The target is a cyclic nucleotide-binding domain-containing protein from Alphaproteobacteria. Its site is a largely helical surface, where exposed nonpolar side chains lie among charged and polar ones.

Target sequence: MLAHVVSGGKEFSVGQDLVSEGSRPIYSTLLVEGLAARYKVLENGGRQFTSLQVPGDFVDLHAFLLKTMDHGIVALSLCRVMFADHTKLRVITEKAPHLGRLLWLDTLVDAAIHREWIVAMGRRSKVSHLAHLICELFIRLQVVGHTNGTSFNLG

Starting sequence of the 67-residue minibinder: SPNYLIIYIDPKTLEVYGVKSNVMSDDEAIEMKRELNIGIKIYEKFEALRDPRVSLEEKIKILKELQ

This is the structural model for those sequences.
């Protein structure tokens, strides 16, 4: 369904921002290949990662409604993306209300994952935190075909 | 020698049955194994939620389970 609204293509090298904090994109960015991270800049200039993004994710879907990015998205590997024009998204969600509910579900899933990150960062030991990061990467990359079932590259 | 973390997992069931490392204690390895088995189940549910082949009704059930 969303394939009809995505077009174009662009590559990003390691360390490049797919989306910058404070930007006002007129597109939402679909990650097709690679690994990216959502981050916020701290007072000391450092970066705090708040989530990982894998192929199949819209890394900035909330900008469709809120317009301004409150965080950045940085490439952790070579990334390939496609773009969904916000005007086209608006038209198709008006014509197909079920698509609007699926996008809403995606934001609920994203919120649930962020809750797991908050628990990991705030309450879990270093070992527990590492375990959950490994699980996130292993499962999410295996579903998109980047693992062979017994190992994967975090590279 | 380099630091390592080896995780033994059944590729069919995704059960983690062992953890070896030169950078954690035996107690930490036991904790890692337990946390990996918990985390795999949680993240499998998240991936089902993102799977376009899973119905909206099934996704709602999964979300309720995660609460």
């Amino acid at each position: 369904m969303l394939a009809h609204v995505v077009s174009g293509g662009k590559e990003f090298s390691v360390g490049q921002d797919l989306v910058s904090e404070g930007s006002r994109p007129i597109y939402s960015t679909l990650l097709v290949e690679g690994l990216a991270a959502r981050y916020k800049v701290l007072e000391n200039g450092g970066r705090q990662f708040t989530s990982l993004q894998v192929p199949g994710d819209f890394v900035d879907l909330h900008a469709f409604l809120l317009k301004t990015m409150d965080h950045g998205i940085v490439a952790l590997s070579l990334c390939r993306v496609m773009f969904a024009d916000h005007t086209k998204l608006r038209v198709i969600t008006e014509k197909a209300p079920h698509l609007g509910r699926l996008l809403w579900l995606d934001t609920l899933v994203d919120a649930a994952i962020h809750r797991e990150w908050i628990v990991a960062m705030g309450r879990r030991s270093k070992v527990s935190h590492l375990a959950h990061l490994i699980c996130e990467l292993f499962i999410r990359l295996q579903v998109v075909g980047h693992t062979n079932g017994t190992s994967f590259n975090l590279g | 020698s380099p630091n390592y973390l080896i995780i033994y997992i059944d590729p069919k069931t995704l059960e983690v049955y062992g953890v070896k490392s030169n950078v954690m204690s035996d107690d930490e390895a036991i904790e890692m194994k337990r946390e990996l088995n918990i985390g795999i189940k949680i993240y499998e549910k998240f991936e089902a939620l993102r799977d376009p082949r899973v119905s909206l009704e099934e996704k709602i059930k999964i979300l309720k389970e995660l609460q």

Every structure and every change in binding described here is computed, not measured.

At the start, the binder's first helix lies against the target's helices around Ile113 and Ala131, while its first strand reaches target Ile134 and Phe138. Each trial makes one or two swaps in the baseline, the best design so far, and is judged against it.

Trial 1 is Leu36Glu/Leu63Ile. Leu36, in the binder's first helix, rests on target Ala131, Ile134 and Cys135, while Leu63, in its second helix, grazes target Leu105. The predicted verdict is a greatly impaired binder. No reliable bound arrangement emerges. Burying a carboxylate against a nonpolar patch is the likely cost, although the two swaps are not separated.

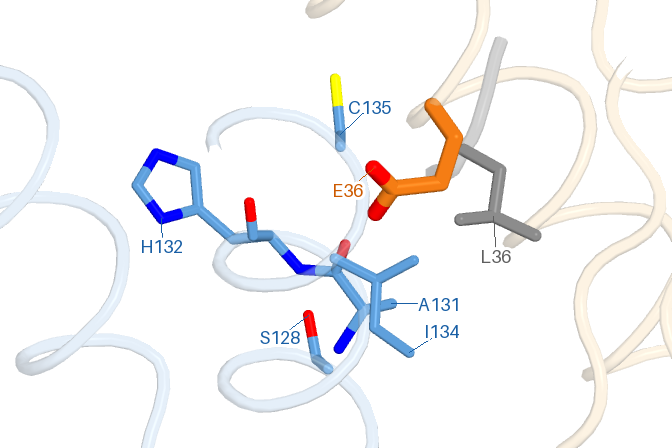
Leu36Glu, with the old side chain in gray, the new one in orange, and target residues including Ala131, Ile134 and Cys135 in blue. The close-ups each come from a single predicted structure, whose polar contacts are dashed; the text follows the consensus of the predictions, so the two can differ.

Trial 2 is Glu35Phe/Arg50Asn. Binder Glu35 hydrogen-bonds to target Ser128 and His132, and binder Arg50 forms salt bridges with target Asp57, Asp106 and Asp110. For this pair, predicted binding is lower. The variant cannot be placed with confidence. Both swaps remove a charged group with well-matched partners, so either could be responsible.

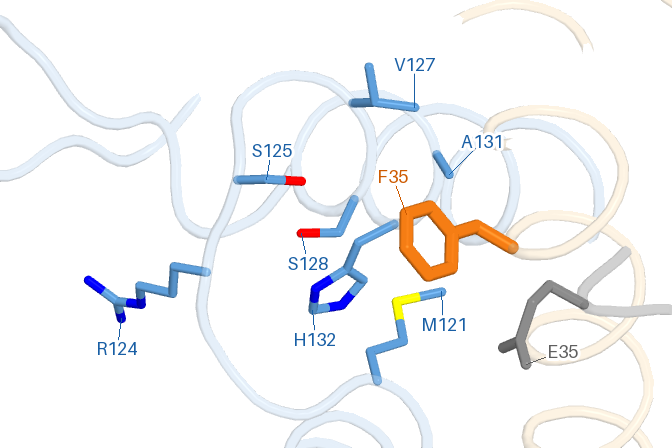
Glu35Phe beside target Arg124, Ser128 and His132.

Trial 3 is Met32Leu/Leu56Ala. Binder Met32 covers target Val127, Leu130 and Ala131, whereas binder Leu56 has no lasting contact. The swaps leave a weaker predicted binder. Its position on the target is uncertain. Branched leucine may fit less well than flexible methionine, but the alanine could also contribute.

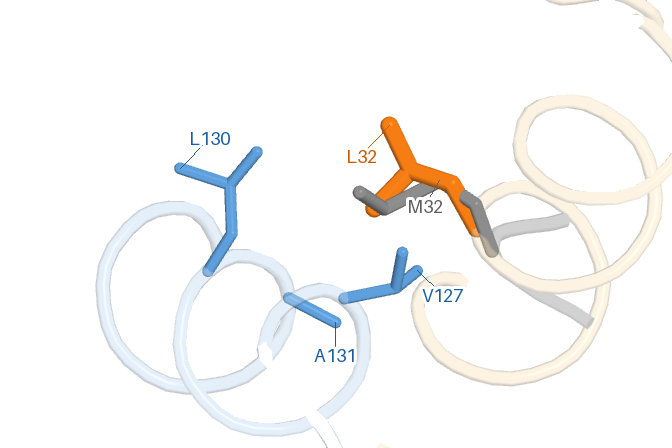
Met32Leu with target Val127, Leu130 and Ala131.

Trial 4, Met32Trp/Ile38Asn, replaces the same methionine and an isoleucine that skims target His132. The computed consequence for complex formation is a loss. The tryptophan keeps the methionine's partners and adds target Ile134, and the asparagine hydrogen-bonds to His132. However, binder Ile7 leaves Ile134 and binder Glu28 leaves target Val127, suggesting that the bulky ring displaces its neighbors.

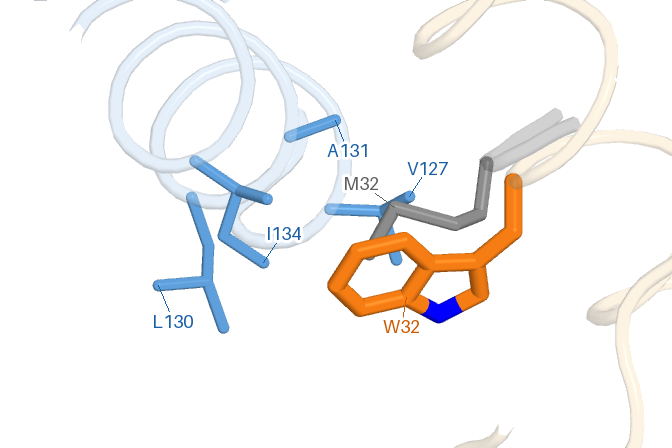
Met32Trp with target Val127, Leu130, Ala131 and Ile134.

Trial 5, Glu65Asp, shortens a second-helix side chain that has no regular partner on the target. Once it is in the sequence, affinity is expected to be higher, and this variant becomes the baseline. The aspartate also stays clear of the target. Elsewhere, binder Phe46 gains target Val109 and binder Pro11 loses target Thr150, but these changes do not clearly explain the improvement.

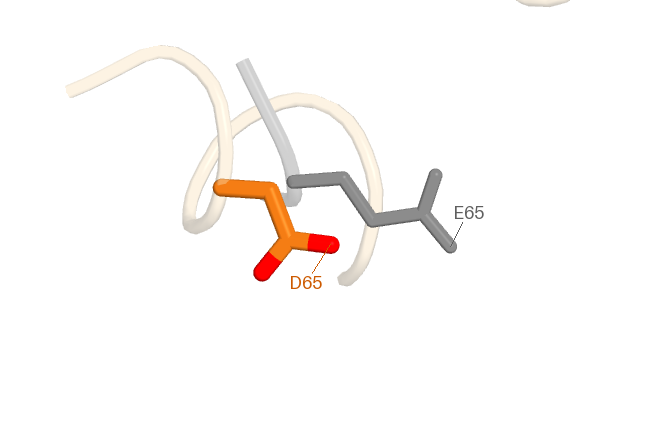
Glu65Asp, with no target residue near enough to be drawn.

Trial 6 is Ile9Ala/Ile42Pro. Ile9, in the binder's first strand, lies against target Phe138, and Ile42, in its first helix, against target Glu116. The modelled verdict is a severely impaired binder. No dependable complex is found. Alanine gives up nonpolar surface, and proline lacks the amide hydrogen that a helix uses for backbone bonding, so both are plausible causes.

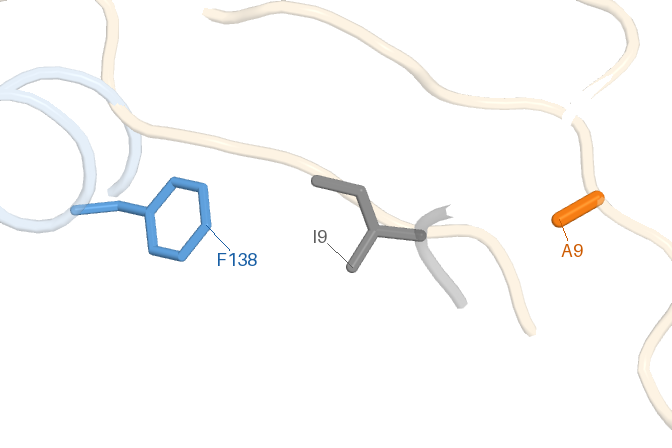
Ile9Ala near target Phe138, with the variant laid onto the earlier design's pose.

Trial 7 is Phe46Ile/Gln67Asn. Binder Phe46 spans target Val109, Ala112, Ile113 and Glu116, while the binder's terminal Gln67 has no lasting contact. For these swaps, computed binding is lower. The isoleucine retains only Ile113, and the asparagine hydrogen-bonds to target Arg115. Binder Tyr43 loses Ile113, and binder Glu35 trades a salt bridge with target Arg124 for one with Arg123. A broad ring probably covers this helical face better than a short, branched chain.

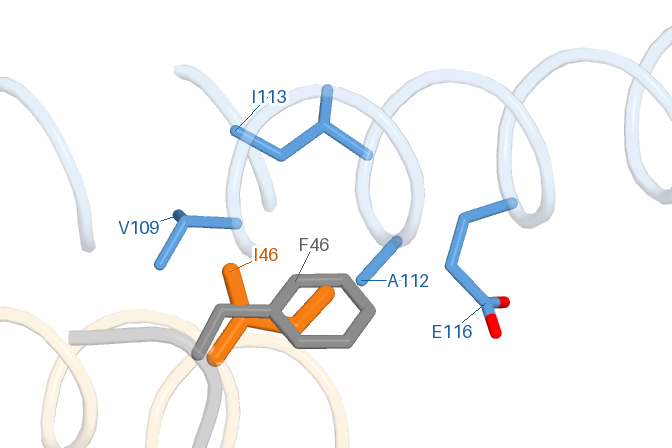
Phe46Ile with target Val109, Ala112, Ile113 and Glu116.

Trial 8, Met24Phe/Lys64Thr, alters a loop residue and a second-helix residue, neither in steady contact with the target. It leaves a stronger predicted binder, and both swaps join the baseline. The phenylalanine reaches target Val127, while the threonine stays out of the interface. Added nonpolar cover over the valine is a reasonable explanation, though neither swap is tested alone.

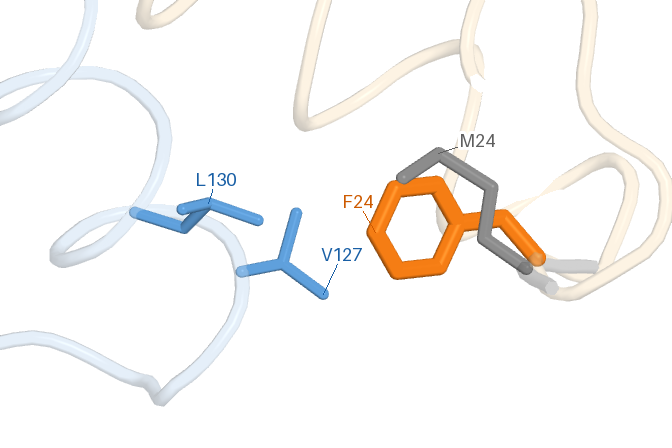
Met24Phe near target Val127 and Leu130.

Trial 9, Ile6Met, changes a first-strand residue with no regular target partner. The predicted consequence for complex formation is a large loss. The methionine meets target Ser151, but binder Tyr43 loses target Ile113, and binder Glu35 switches from target Arg124 to Arg123. Beta-branched isoleucine favors strands, so its role may be to support the fold that positions other side chains.

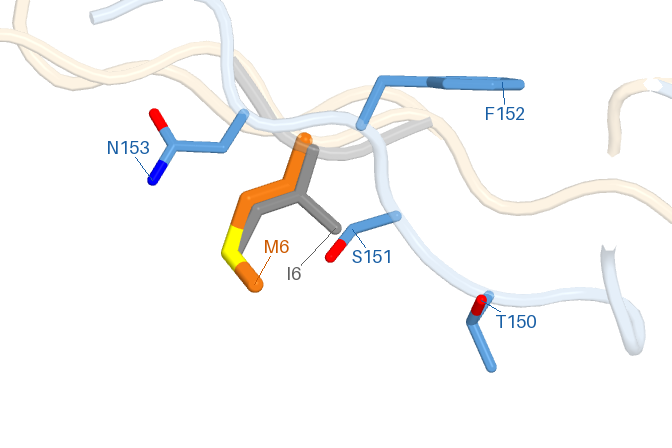
Ile6Met beside target Thr150, Ser151, Phe152 and Asn153.

Trial 10 is Tyr17Gln/Phe24Ser. Tyr17, in the binder's second strand, makes no lasting target contact, and binder Phe24 rests on target Val127. With both swaps in place, expected affinity is much lower. The variant has no trustworthy placement. Serine cannot supply the ring's nonpolar cover, and removing the tyrosine may also unsettle the fold.

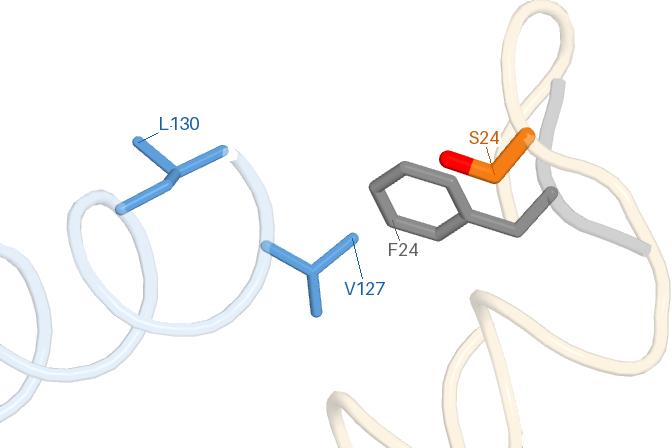
Phe24Ser near target Val127 and Leu130.

Trial 11 is Tyr8Asn/Leu36Glu. Binder Tyr8 has no steady partner across the interface, while binder Leu36 still sits on target Ala131, Ile134 and Cys135. The computed verdict is a greatly impaired binder. Again no convincing complex appears. Leu36Glu has now fared badly with different companions, which strengthens the inference that this patch resists a buried charge.

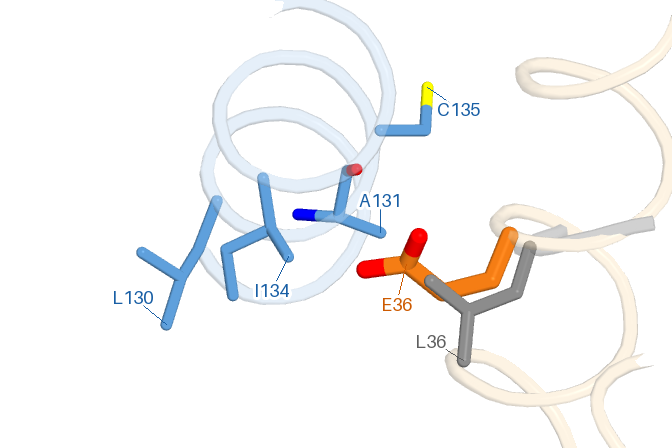
Leu36Glu with target Leu130, Ala131, Ile134 and Cys135.

Trial 12, Leu36Ser/Leu63Gln, replaces that same leucine and another that lightly brushes target Leu105 and Leu108. For this pair, modelled binding is far lower. The serine scarcely reaches target Ala131 and Cys135, and the glutamine has no lasting contact. The binder shifts, and its Glu31 no longer rests on target Val127. Position 36 seems to need nonpolar bulk as well as neutrality, although the glutamine may share the blame.

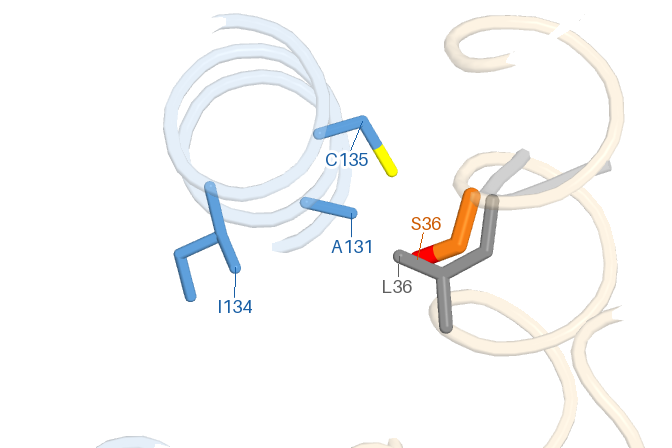
Leu36Ser with target Ala131, Ile134 and Cys135.

Trial 13 is Glu28Lys/Leu63Val. Binder Glu28 leans on target Val127, and binder Leu63 has only its glancing contacts with target Leu105 and Leu108. The swaps leave a binder predicted to be about equally good, and the baseline is kept. The lysine still leans on Val127, while the new valine loses touch with the target. The contact at position 28 probably uses the methylene groups that both side chains offer, whatever their charge.

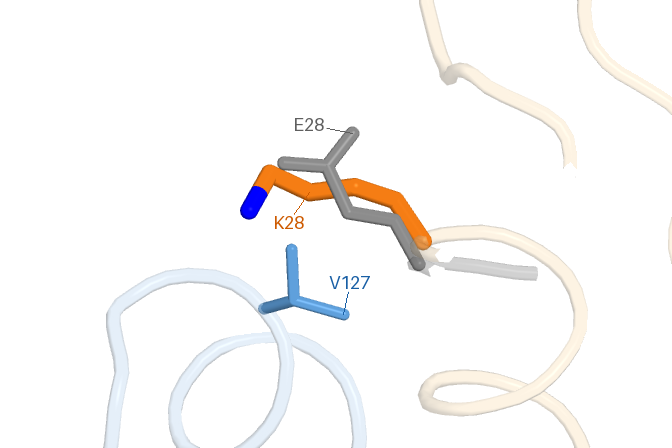
Glu28Lys beside target Val127.

Trial 14, Ile6Gln/Tyr8Thr, changes two first-strand residues that have no persistent target contact. The modelled consequence for complex formation is a large loss. The glutamine reaches target Asn153 and the threonine target Ser151, while target His132 exchanges its hydrogen bond with binder Glu35 for one with binder Tyr43. As in trial 9, altering this strand may disturb how the first helix is presented, outweighing any new contacts.

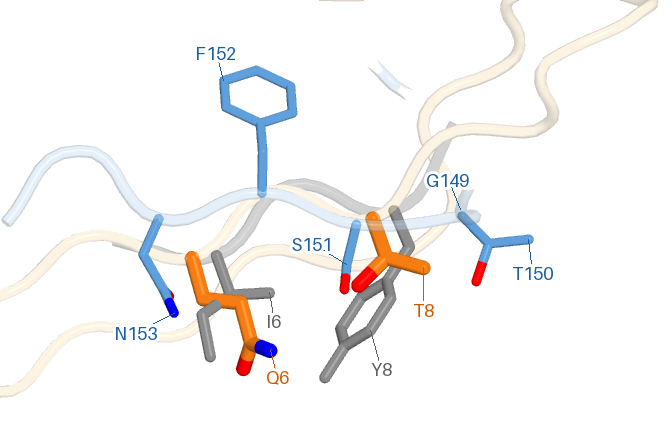
Ile6Gln/Tyr8Thr alongside target residues Gly149 to Asn153.

Trial 15 is Ile6Tyr/Met32Phe. Binder Ile6 stands apart from the target, and binder Met32 covers target Val127, Leu130 and Ala131. Once these swaps are made, predicted affinity is lower. The tyrosine finds no steady partner, and the phenylalanine adds target Ile134 to the methionine's contacts. The contacts alone do not explain the decline. Losing either the strand's isoleucine or the adaptable methionine would fit earlier trials.

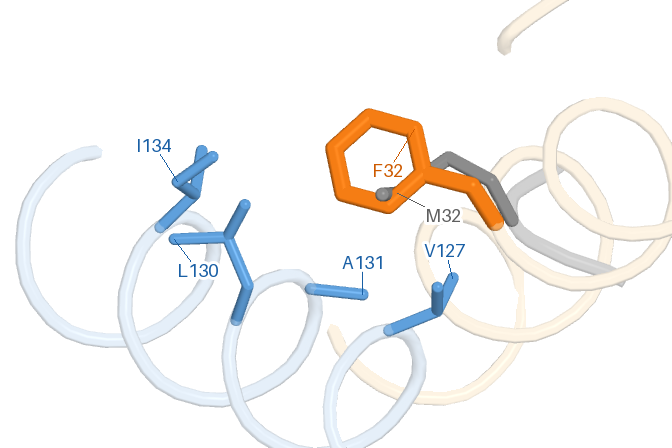
Met32Phe with target Val127, Leu130, Ala131 and Ile134.

Trial 16, Val54Leu/Gln67Asn, changes the loop between the binder's helices and the end of its chain. Neither old residue holds a steady target contact. The predicted verdict is an improved binder, and both swaps enter the baseline. The leucine settles on target Leu102 and Leu103, while the asparagine only grazes target Phe83 and Lys88.

The binder also shifts, bringing its Asp51 and Arg53 onto target Leu102 and its Leu56 onto target Gly56. In exchange, binder Leu49 leaves target Val109, and binder Arg50 gives up its salt bridge to target Asp57. The longer leucine plausibly reaches a nonpolar patch that valine cannot. Gln67Asn also appeared in the unsuccessful trial 7, but a contribution from it cannot be excluded.

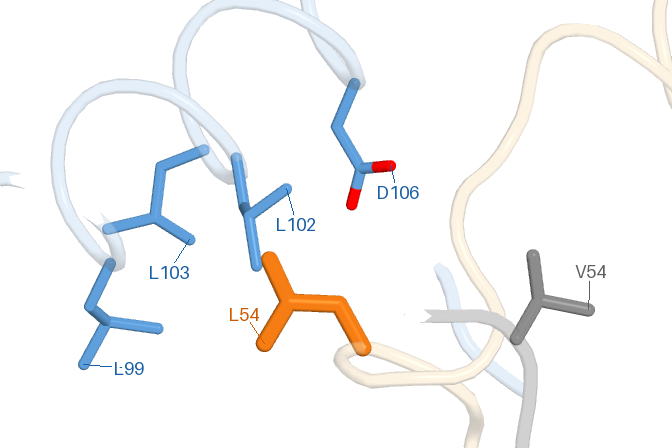
Val54Leu with target Leu99, Leu102, Leu103 and Asp106, the old binder laid onto the new pose.

Trial 17, Tyr43Phe, removes only a hydroxyl from a first-helix ring lying among target Ile113, Cys135, Glu136 and Ile139. For this swap, predicted binding is much lower. The ring loses Ile113 and gains target His132 and Arg140 as the binder moves. Binder Ile7 picks up target Phe152, and binder Phe24 regains target Val127. Binder Glu35, however, loses its bonds to target Arg124, Ser128 and His132 and pairs with Arg123 instead. The hydroxyl has no evident hydrogen bond to the target in the baseline, yet it may help set the alignment that those polar bonds require.

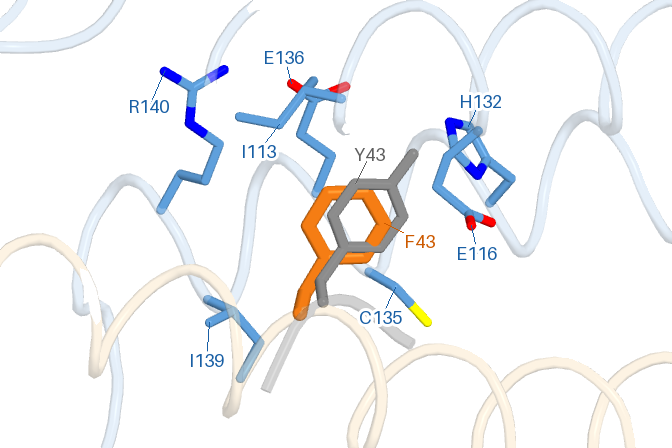
Tyr43Phe among target Ile113, His132, Cys135, Glu136, Ile139 and Arg140.

Trial 18 is Ile7Thr/Pro11Arg. Binder Ile7 presses against target Ile134, and binder Pro11 just reaches target Val144. The computed consequence for complex formation is a loss. The threonine merely brushes target Thr150, while the arginine lies along Val144 and hydrogen-bonds to the backbone of target Val143. Contacts return at target Val109 and Leu105, but binder Asp51, Arg53 and Leu54 all leave target Leu102. The gains apparently fail to repay the lost nonpolar packing.

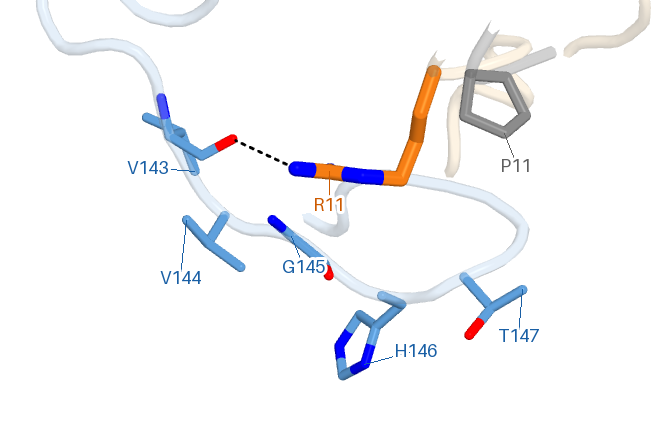
Pro11Arg beside target residues Val143 to Thr147.

Trial 19 is Ile7Leu/Tyr43Lys. Binder Ile7 contacts target Ile134, and binder Tyr43 bridges target Ile113, Cys135, Glu136 and Ile139. Once both swaps are in the sequence, affinity is expected to be far lower. No reliable binding geometry is found. A flexible, charged lysine is probably a poor substitute for the ring, though the leucine may add to the cost.

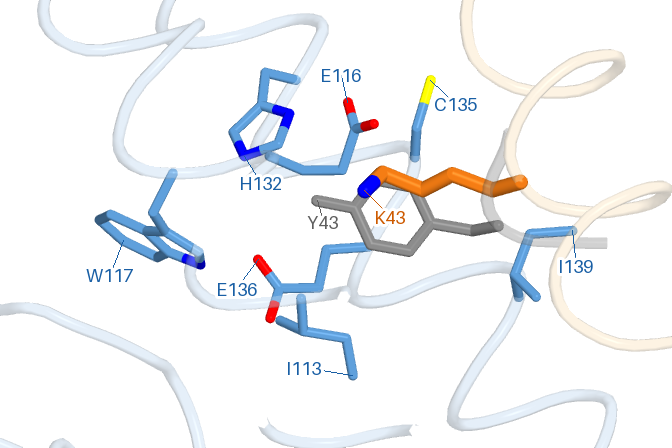
Tyr43Lys among target Ile113, Cys135, Glu136 and Ile139.

The best design overall is that of trial 16, carrying Met24Phe/Val54Leu/Lys64Thr/Glu65Asp/Gln67Asn. It is predicted to bind far better than the starting design, and its interface is modelled with confidence.

Final sequence: SPNYLIIYIDPKTLEVYGVKSNVFSDDEAIEMKRELNIGIKIYEKFEALRDPRLSLEEKIKILTDLN

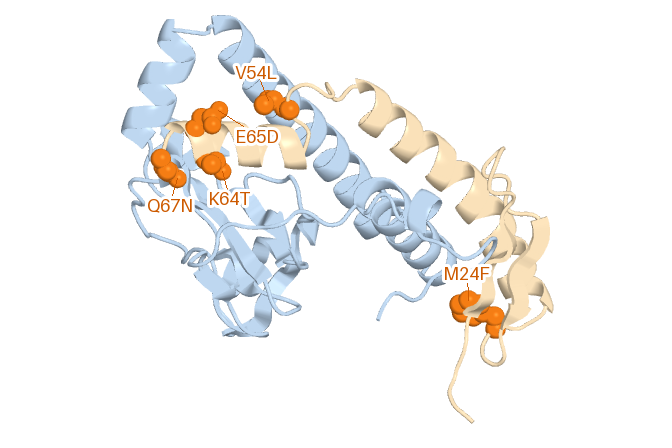
The whole final complex, with the target pale blue, the binder pale orange, and side chains that differ from the start shown as orange spheres.

The predictions favor a binder whose first helix lays well-fitted side chains along the target's helices. That means a flexible Met32 over target Val127 and Leu130, a nonpolar Leu36 over target Ala131, Ile134 and Cys135, and an aromatic Phe46 over target Ala112 and Ile113. Binder Tyr43 should keep its hydroxyl, a preference shown by a single swap, whereas most others are inferred from pairs. Around this core, the models favor an acidic Glu35 facing target Arg124, Ser128 and His132, and a basic Arg50 facing target Asp106.

On the flanks, they favor nonpolar side chains: binder Ile7 and Ile9 on target Ile134 and Phe138, and binder Leu54 on target Leu102 and Leu103. In the final arrangement the second helix joins in, with binder Lys59 pairing with target Asp106, and binder Ile60 and Leu63 covering the target's strands around Leu30, Val32 and Met82. Binder Phe24 and Asp65 are worth retaining, although neither has a steady target contact in the final complex.

The predictions disfavor charged or small polar residues in the nonpolar core and, less certainly, rings at binder position 32 and proline within the first helix. They also disfavor replacing binder Ile6, even though it lies outside the interface. Several weaker predicted binders make new contacts, so an added contact is best judged by whether the core packing and the bonds of binder Glu35 survive it.